Researcher: The target is an ABM domain-containing protein from an Actinomycetes bacterium.

Target sequence: MSEPIVFISHHRVKPGKAEELKPLIAEIWSAMKTEKPRTLMNLAYVNEEGTEVAFMHAFADIEAMQLHWQGADERAQQAYEYIEPIRFEIYGAAGEQIVGGMRAEAAGGGATLTLWSEFVGGFLRLAPG

Starting binder: MSEAEKKKEEKEKKILELMEEVKKNPGDEELRDKLREAFYDLYGFPPPLLPYIEKKAREEQKR

Backbone model:
């Protein structure tokens, strides 16, 4: 089994914006189901207080992740009316280009990047075993 | 340091410089496009946080 790559981003929801954010994200995420066929997980959750949103993505390899990142700036254009970046996490070996680019962006945007690069074990299951 | 590593570092430095210029001039489309092109050349994807960085800088200039 290939080691999967997981990306999780955490954003602060601007005060009073959670109810507007939810349908926007639902629409964008729904469109990606057909536009990004190699993305294995594409989830968004708002915390109990409505003050943070987590975006969660999983990929089988670097190429799938790179394809997902195409067009990301255009998708983000609308969302950044409602959210601000806090921290990003990359789990697995995402490669120099993705890691380097996310490092530069986190620094430019005032967010942090944490790398969880050593696989210890586990699995990603697409269907019940 | 190899010649390839020196070129990579120069490109990284240029991207950081362009980011600072974008923050100073958040409405400059030519500068944004230069940053997007340089970023894509080195990293292979468009910079997803660029819209936030521009928006933040624009908001700070209105104060």
């Amino acid at each position: 089994m290939s080691e999967p790559i997981v990306f999780i981003s955490h954003h602060r929801v601007k005060p009073g914006k959670a109810e507007e954010l939810k349908p926007l994200i639902a629409e964008i995420w729904s469109a990606m189901k057909t536009e990004k066929p190699r993305t294995l997980m594409n989830l968004a959750y708002v915390n109990e207080e409505g003050t943070e949103v987590a975006f969660m993505h999983a990929f089988a390899d670097i190429e799938a992740m790179q394809l997902h990142w195409q067009g990301a700036d255009e998708r983000a254009q609308q969302a950044y009316e409602y959210i601000e970046p806090i921290r990003f996490e990359i789990y697995g070996a995402a490669g120099e280009q993705i890691v380097g680019g996310m490092r530069a962006e986190a620094a430019g945007g005032g967010a942090t990047l944490t790398l969880w690069s050593e696989f210890v074990g586990g699995f990603l299951r697409l269907a019940p075993g | 340091m190899s010649e390839a590593e020196k070129k990579k570092e120069e490109k990284e430095k240029k991207i950081l410089e362009l980011m600072e210029e974008v923050k100073k001039n958040p409405g400059d489309e030519e500068l944004r496009d230069k940053l997007r092109e340089a970023f894509y050349d080195l990293y292979g994807f468009p910079p997803p946080l660029l819209p936030y960085i521009e928006k933040k800088a624009r908001e700070e200039q209105k104060r």

Modeller: All structures and binding outcomes here are computed predictions, not measurements.

Researcher: The first trial mutates the binder: K to Y at position 8, F to W at 45, P to Q at 51 and I to S at 53. What happens?

Modeller: Binding is predicted to weaken greatly, with no reliable placement on the target. Originally, K8 in helix 1 pairs with target E96, and loop residue F45 nestles against target W69, I98, G101 and M102. In helix 3, P51 meets target D73 and Q77, and I53 covers target G108 and G109. Tryptophan may be too bulky, but no mutation is isolated.

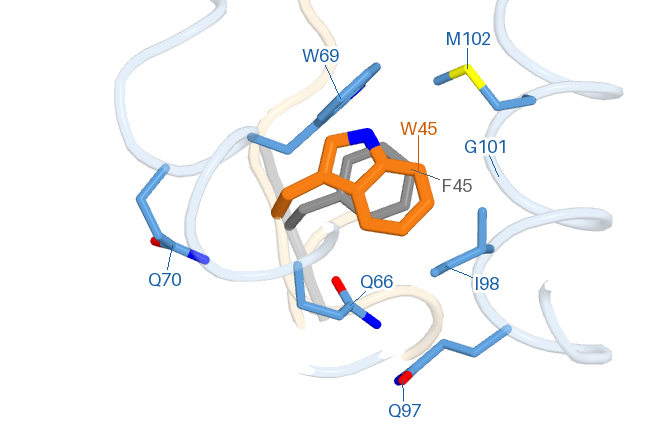
F to W at 45 near target W69, I98 and M102, with old side chain gray, new orange and target residues blue. Here and below, any dashes link polar atoms that lie close in one sampled model; the description keeps to bonds found in a majority of the models.

Researcher: What about K to R at position 8, Y to Q at 43, G to Q at 44 and P to R at 51?

Modeller: A large predicted loss, with no dependable pose. Y43 in helix 2 normally lies over target Q97, G100 and G101, while the backbone of loop residue G44 hydrogen-bonds to target Q70. Glycines leave a flat helix surface that suits a ring, so removing Y43 may contribute.

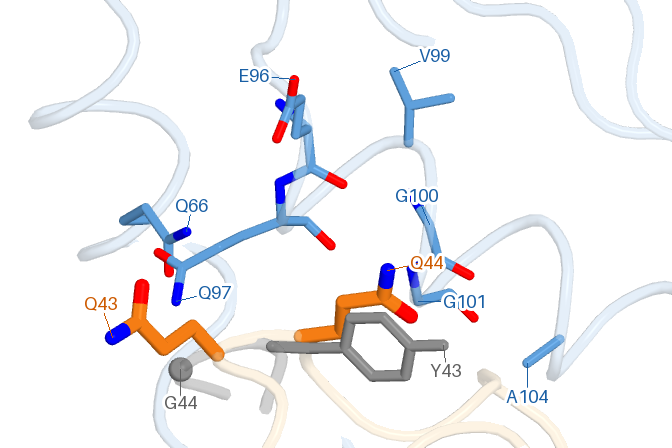
Y to Q at 43 and G to Q at 44, overlaid on the earlier pose near target Q66, Q97 and G100.

Researcher: And K to Y at position 23, F to E at 39, L to P at 42 and Y to V at 43?

Modeller: This is predicted to bind far worse, and its position is uncertain. In the start, K23 in helix 1 hydrogen-bonds to the backbone of target G108. In helix 2, F39 rests on target G101 and E105, and L42's backbone bonds to target Q97. Glutamate could repel target E105, and proline could distort the helix.

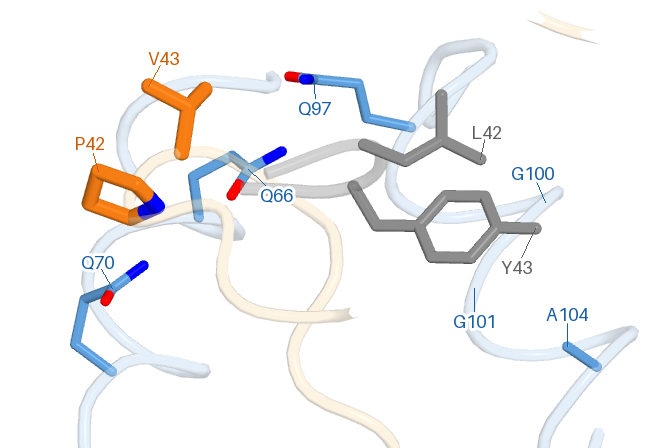
Y to V at 43 and L to P at 42, overlaid on the earlier pose near target Q97 and G101.

Researcher: What does P to F at position 48 do alone?

Modeller: It is predicted to bind better and becomes the best design so far. The loop proline touches only target A72 and E105. Phenylalanine also reaches target W69, D73, F88 and M102, and its backbone hydrogen-bonds to target E105. The ring probably fills a largely hydrophobic pocket, outweighing some packing lost by binder F45 and P47.

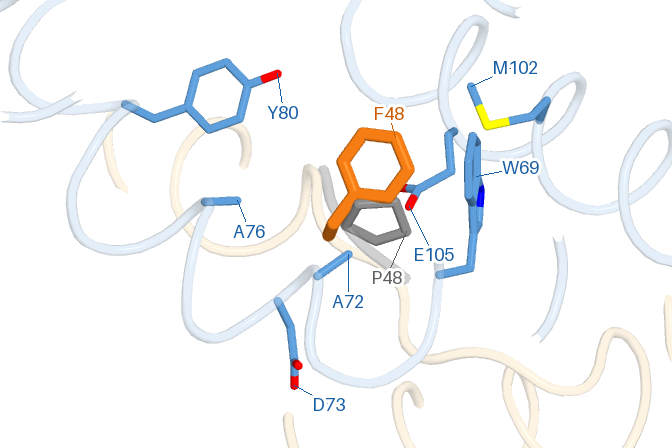
P to F at 48 beside target W69, A72 and M102.

Researcher: Keeping F48, how does L to A at position 42 fare?

Modeller: The modelled interaction gets weaker. The backbone bond to target Q97 survives, but binder F48 loses target D73 and binder I53 loses target G109. Leucine may support the binder's own shape; the local contacts don't explain the loss.

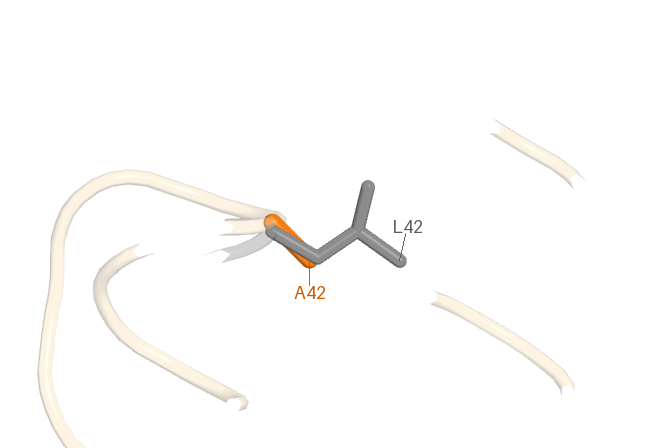
L to A at 42, with no target residue close enough to draw.

Researcher: How about M to I at position 19, D to E at 41, P to S at 51 and I to M at 53?

Modeller: A predicted gain, and all four carry forward. I19 in helix 1 settles against target A104, which methionine only grazes. S51 hydrogen-bonds to target D73 through backbone and side chain, and adds packing on target Y80. Proline lacks both the amide hydrogen and the hydroxyl for such bonds. M53 keeps target G108, and E41 in helix 2 just brushes target Q97. Serine is a plausible contributor, but isn't tested alone.

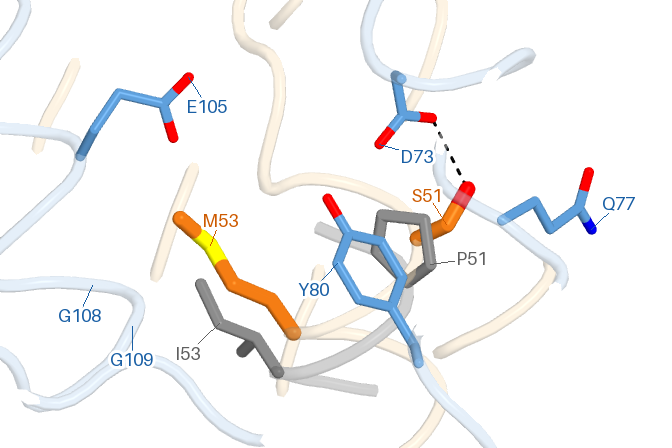
P to S at 51 and I to M at 53 near target D73, Y80 and G108.

Researcher: On that design, what about F to R at position 39, F to Y at 48, L to V at 50 and M to Q at 53?

Modeller: The set is predicted to be strongly deleterious, and no convincing complex forms. It makes the side chains facing target G101, F88 and G108 more polar. It also puts valine, a poorer helix former, in helix 3 where L50's backbone bonds to target D73. Any of these could matter.

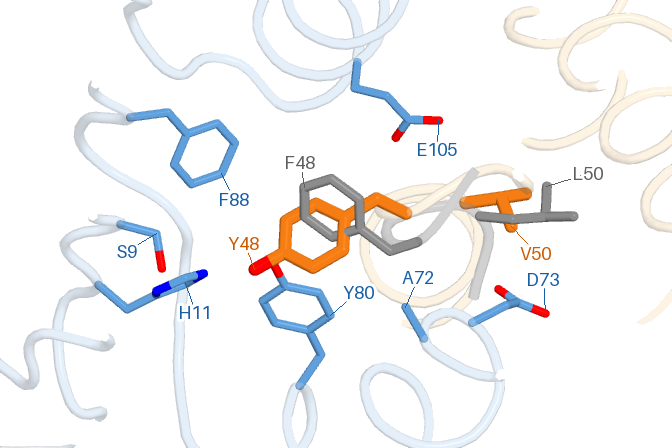
F to Y at 48 and L to V at 50 near target D73, Y80 and F88.

Researcher: And K to R at position 8, Y to F at 52 and E to T at 59?

Modeller: These are predicted to weaken binding. R8 hardly reaches target E96, losing the salt bridge. In helix 3, F52 retains tyrosine's contacts with target Y80, E84, P85 and G109, while T59 loses a faint touch on target K14. The cause remains unclear.

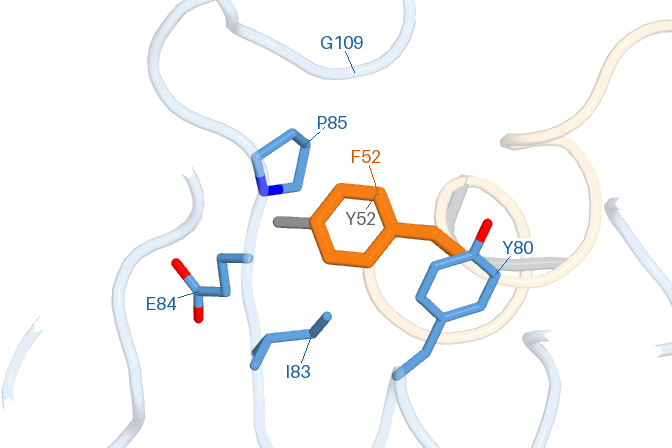
Y to F at 52 against target Y80, E84 and P85.

Researcher: What about just M to K at position 53?

Modeller: The predicted loss is large, with no trustworthy pose. Methionine, like isoleucine before it, covers target G108. Glycine has no side chain to pair with a charge, so this spot probably prefers nonpolar cover.

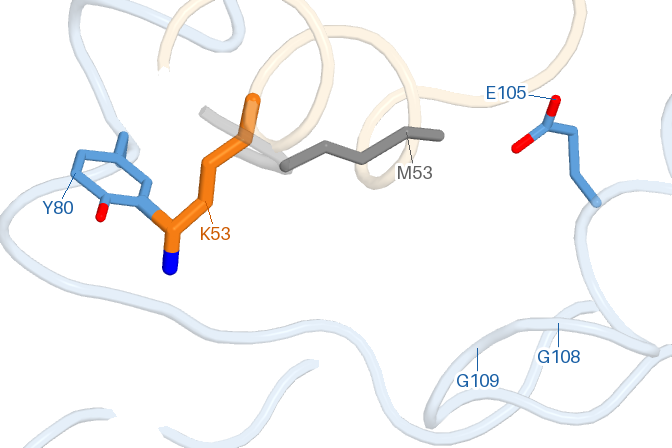
M to K at 53 near target G108 and G109.

Researcher: How do Y to M at position 43, F to G at 48 and K to R at 55 fare?

Modeller: The modelled interaction gets much weaker, and the binder finds no clear seat. Gone are the ring over target G100 and G101 and the ring beside target W69 and F88, plausibly the main cost. Arginine keeps the charge with which K55, in helix 3, pairs with target E81.

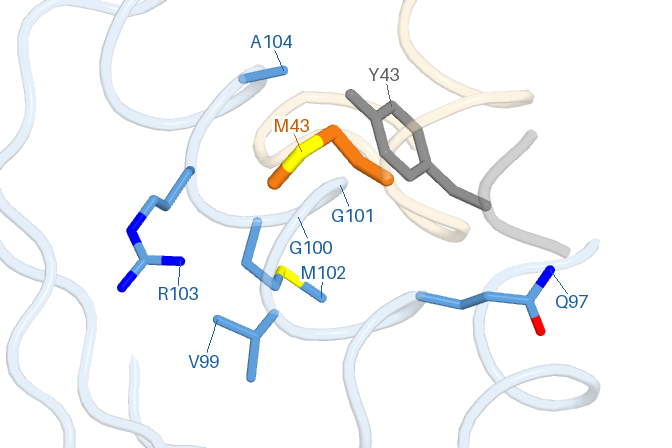
Y to M at 43, overlaid on the earlier pose near target Q97, G100 and G101.

Researcher: Suppose we take I to M at position 19, F to P at 48, S to P at 51 and M to I at 53?

Modeller: That is predicted to bind worse. These are the starting residues: P48 gives up target W69, F88 and M102, and P51 loses the hydrogen bonds to target D73. A salt bridge from binder R36 to target D73 returns, but apparently doesn't compensate.

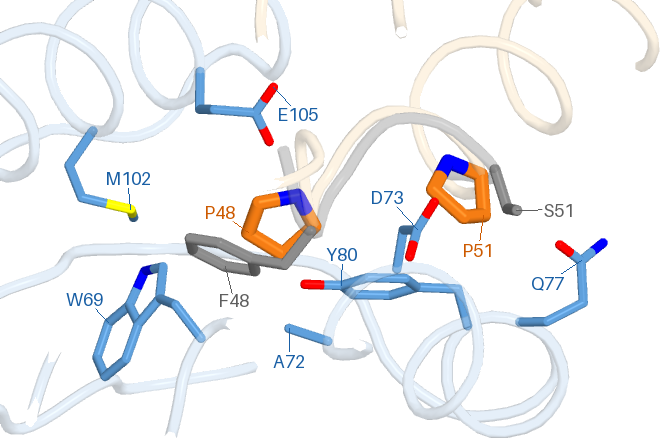
F to P at 48 and S to P at 51 near target W69, D73 and M102.

Researcher: What about K to F at position 8 by itself?

Modeller: It is predicted to be neutral and isn't kept. The ring leans on target E96 in place of the salt bridge, suggesting that this charge pair is dispensable.

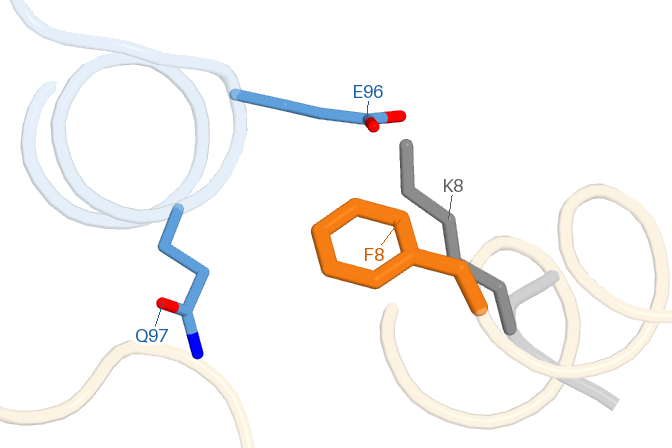
K to F at 8 beside target E96 and Q97.

Researcher: And I to L at position 15, K to E at 23 and L to V at 50?

Modeller: A large predicted loss, with the binder in a different pose. L15 in helix 1 skims target Q97 instead of A104. E23 loses lysine's bond to the backbone of target G108, as expected of a side chain that cannot normally donate one. V50 meets target H11 instead of D73. The shift obscures each mutation's role.

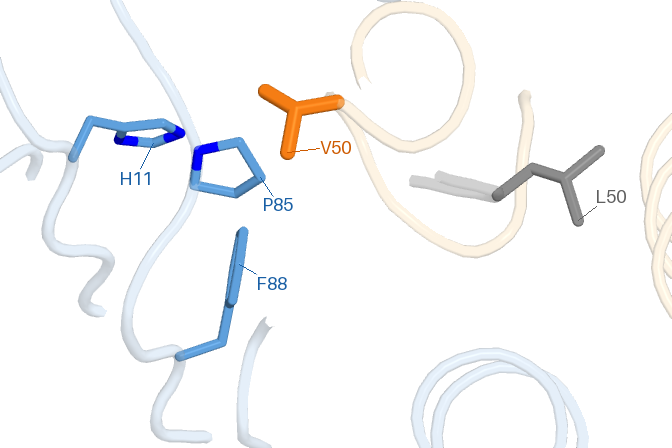
L to V at 50 near target H11, P85 and F88, with the old binder overlaid on the new pose.

Researcher: What comes of F to Y at position 39, Y to L at 40 and E to D at 41?

Modeller: Binding is predicted to weaken. Y39 gains a hydrogen bond to target E105 but leaves target G101. L40, like tyrosine, only brushes target Q70, and D41 makes no lasting contact. Covering the glycine may be worth more than the new bond, though all three helix 2 changes come together.

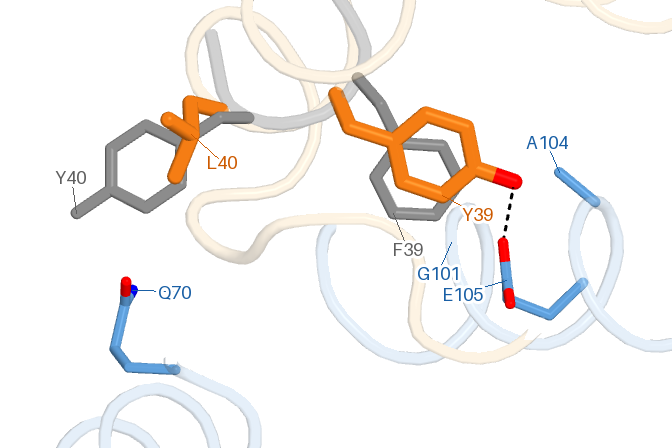
F to Y at 39 and Y to L at 40 near target Q70, G101 and E105.

Researcher: How about K to F at position 8, E to S at 12 and D to S at 28?

Modeller: The combination is predicted to be beneficial and becomes the best design so far. F8 lies against target E96 and Q97, and binder L16 gains target A104. Positions 12, in helix 1, and 28, in a loop, have no stable target contact before or after. Since F8 alone is neutral, the serines seem to matter, perhaps by reducing negative charge near an acidic target. Contacts alone don't settle it.

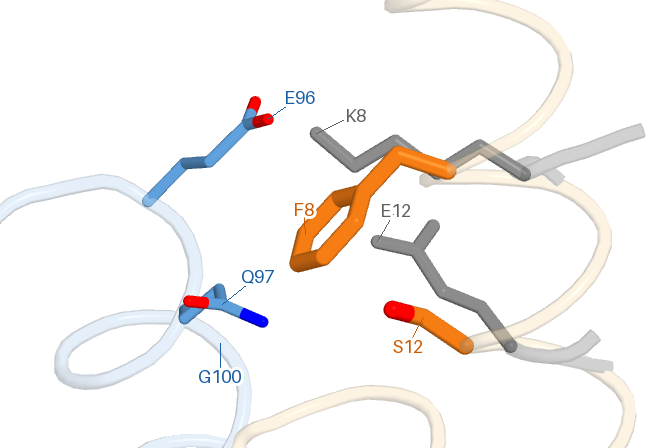
K to F at 8 and E to S at 12 near target E96, Q97 and G100.

Researcher: From there, what about F to W at position 45, P to T at 47, F to L at 48 and L to I at 49?

Modeller: It is predicted to bind far worse, with no credible arrangement. This reshapes the loop holding F45, F48 and also L49, which sits against target Y80, P85 and F88 and bonds to target E105 through its backbone. Side-chain shape probably matters here as well as hydrophobicity.

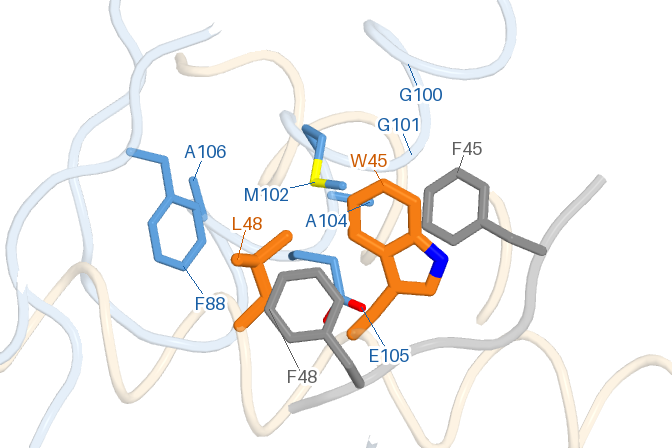
F to W at 45 and F to L at 48, overlaid on the earlier pose near target F88, M102 and E105.

Researcher: And P to E at position 47 alone?

Modeller: The modelled interaction gets far weaker, leaving the pose unresolved. P47 only grazes target D73 and E105, but its rigidity may hold the loop in shape. Glutamate would remove that restraint and bring a negative charge near those acids.

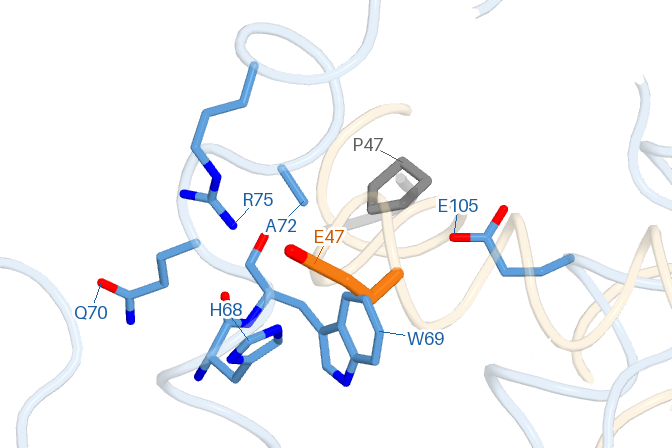
P to E at 47, overlaid on the earlier pose near target W69, A72 and E105.

Researcher: What about L to S at position 16, L to Y at 42 and L to Q at 50?

Modeller: These are predicted to be strongly deleterious, and the binder sits differently. S16 leaves target A104, Y42 loses the backbone bond to target Q97, and Q50 meets target Y80 instead of bonding to D73. The leucines may help hold the helices in register.

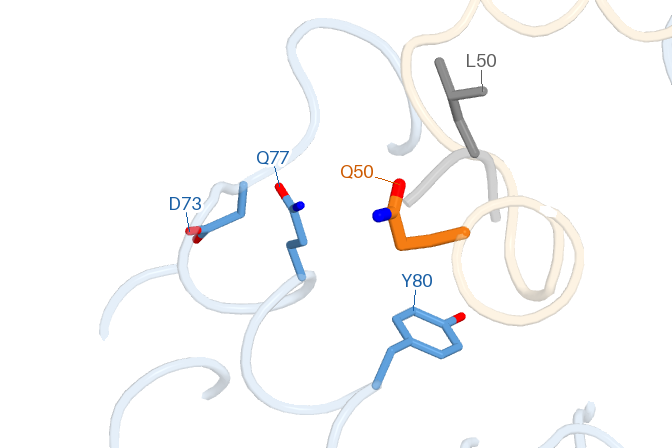
L to Q at 50 near target D73, Q77 and Y80.

Researcher: How does I to R at position 19 fare?

Modeller: A predicted loss. Arginine forms a salt bridge with target E105 and a hydrogen bond to the backbone of target A104. However, nonpolar packing on that alanine by binder residues 16 and 19 disappears, as does binder K23's bond to target G108. The new polar contacts apparently don't repay that.

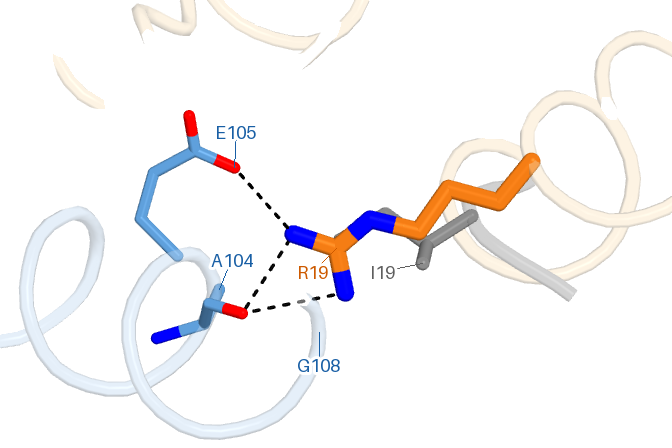
I to R at 19 near target A104, E105 and G108.

Researcher: Which design is best overall?

Modeller: The one carrying F8, S12, I19, S28, E41, F48, S51 and M53. It is predicted to bind far better than the start, with a confidently modelled interface.

Final binder: MSEAEKKFEEKSKKILELIEEVKKNPGSEELRDKLREAFYELYGFPPFLLSYMEKKAREEQKR

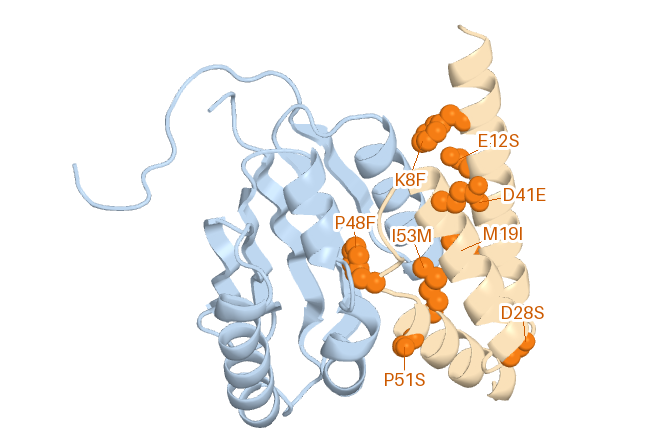
The final complex, with target pale blue, binder pale orange and side chains differing from the start as orange spheres.

Researcher: So what does this target want from a binder?

Modeller: The predictions favor a hydrophobic loop, with binder F45, F48 and L49 against target W69, F88 and M102, and proline at binder position 47. F48 has the clearest individual support. Around it, binder F39 and Y43 lay rings over the target's glycine-rich helix, and nonpolar L16, I19 and M53 cover target A104 and G108. Binder Y52 rests on target Y80 and P85.

The favored polar contacts are binder S51 with target D73, binder K23 with target G108's backbone, and binder K55 with target E81, though none is tested alone. Binder position 8 accepts lysine or phenylalanine.

The predictions argue against arginine at binder position 19, lysine at 53, glutamate at 47 and alanine at 42, and against trading nonpolar packing for extra polar bonds.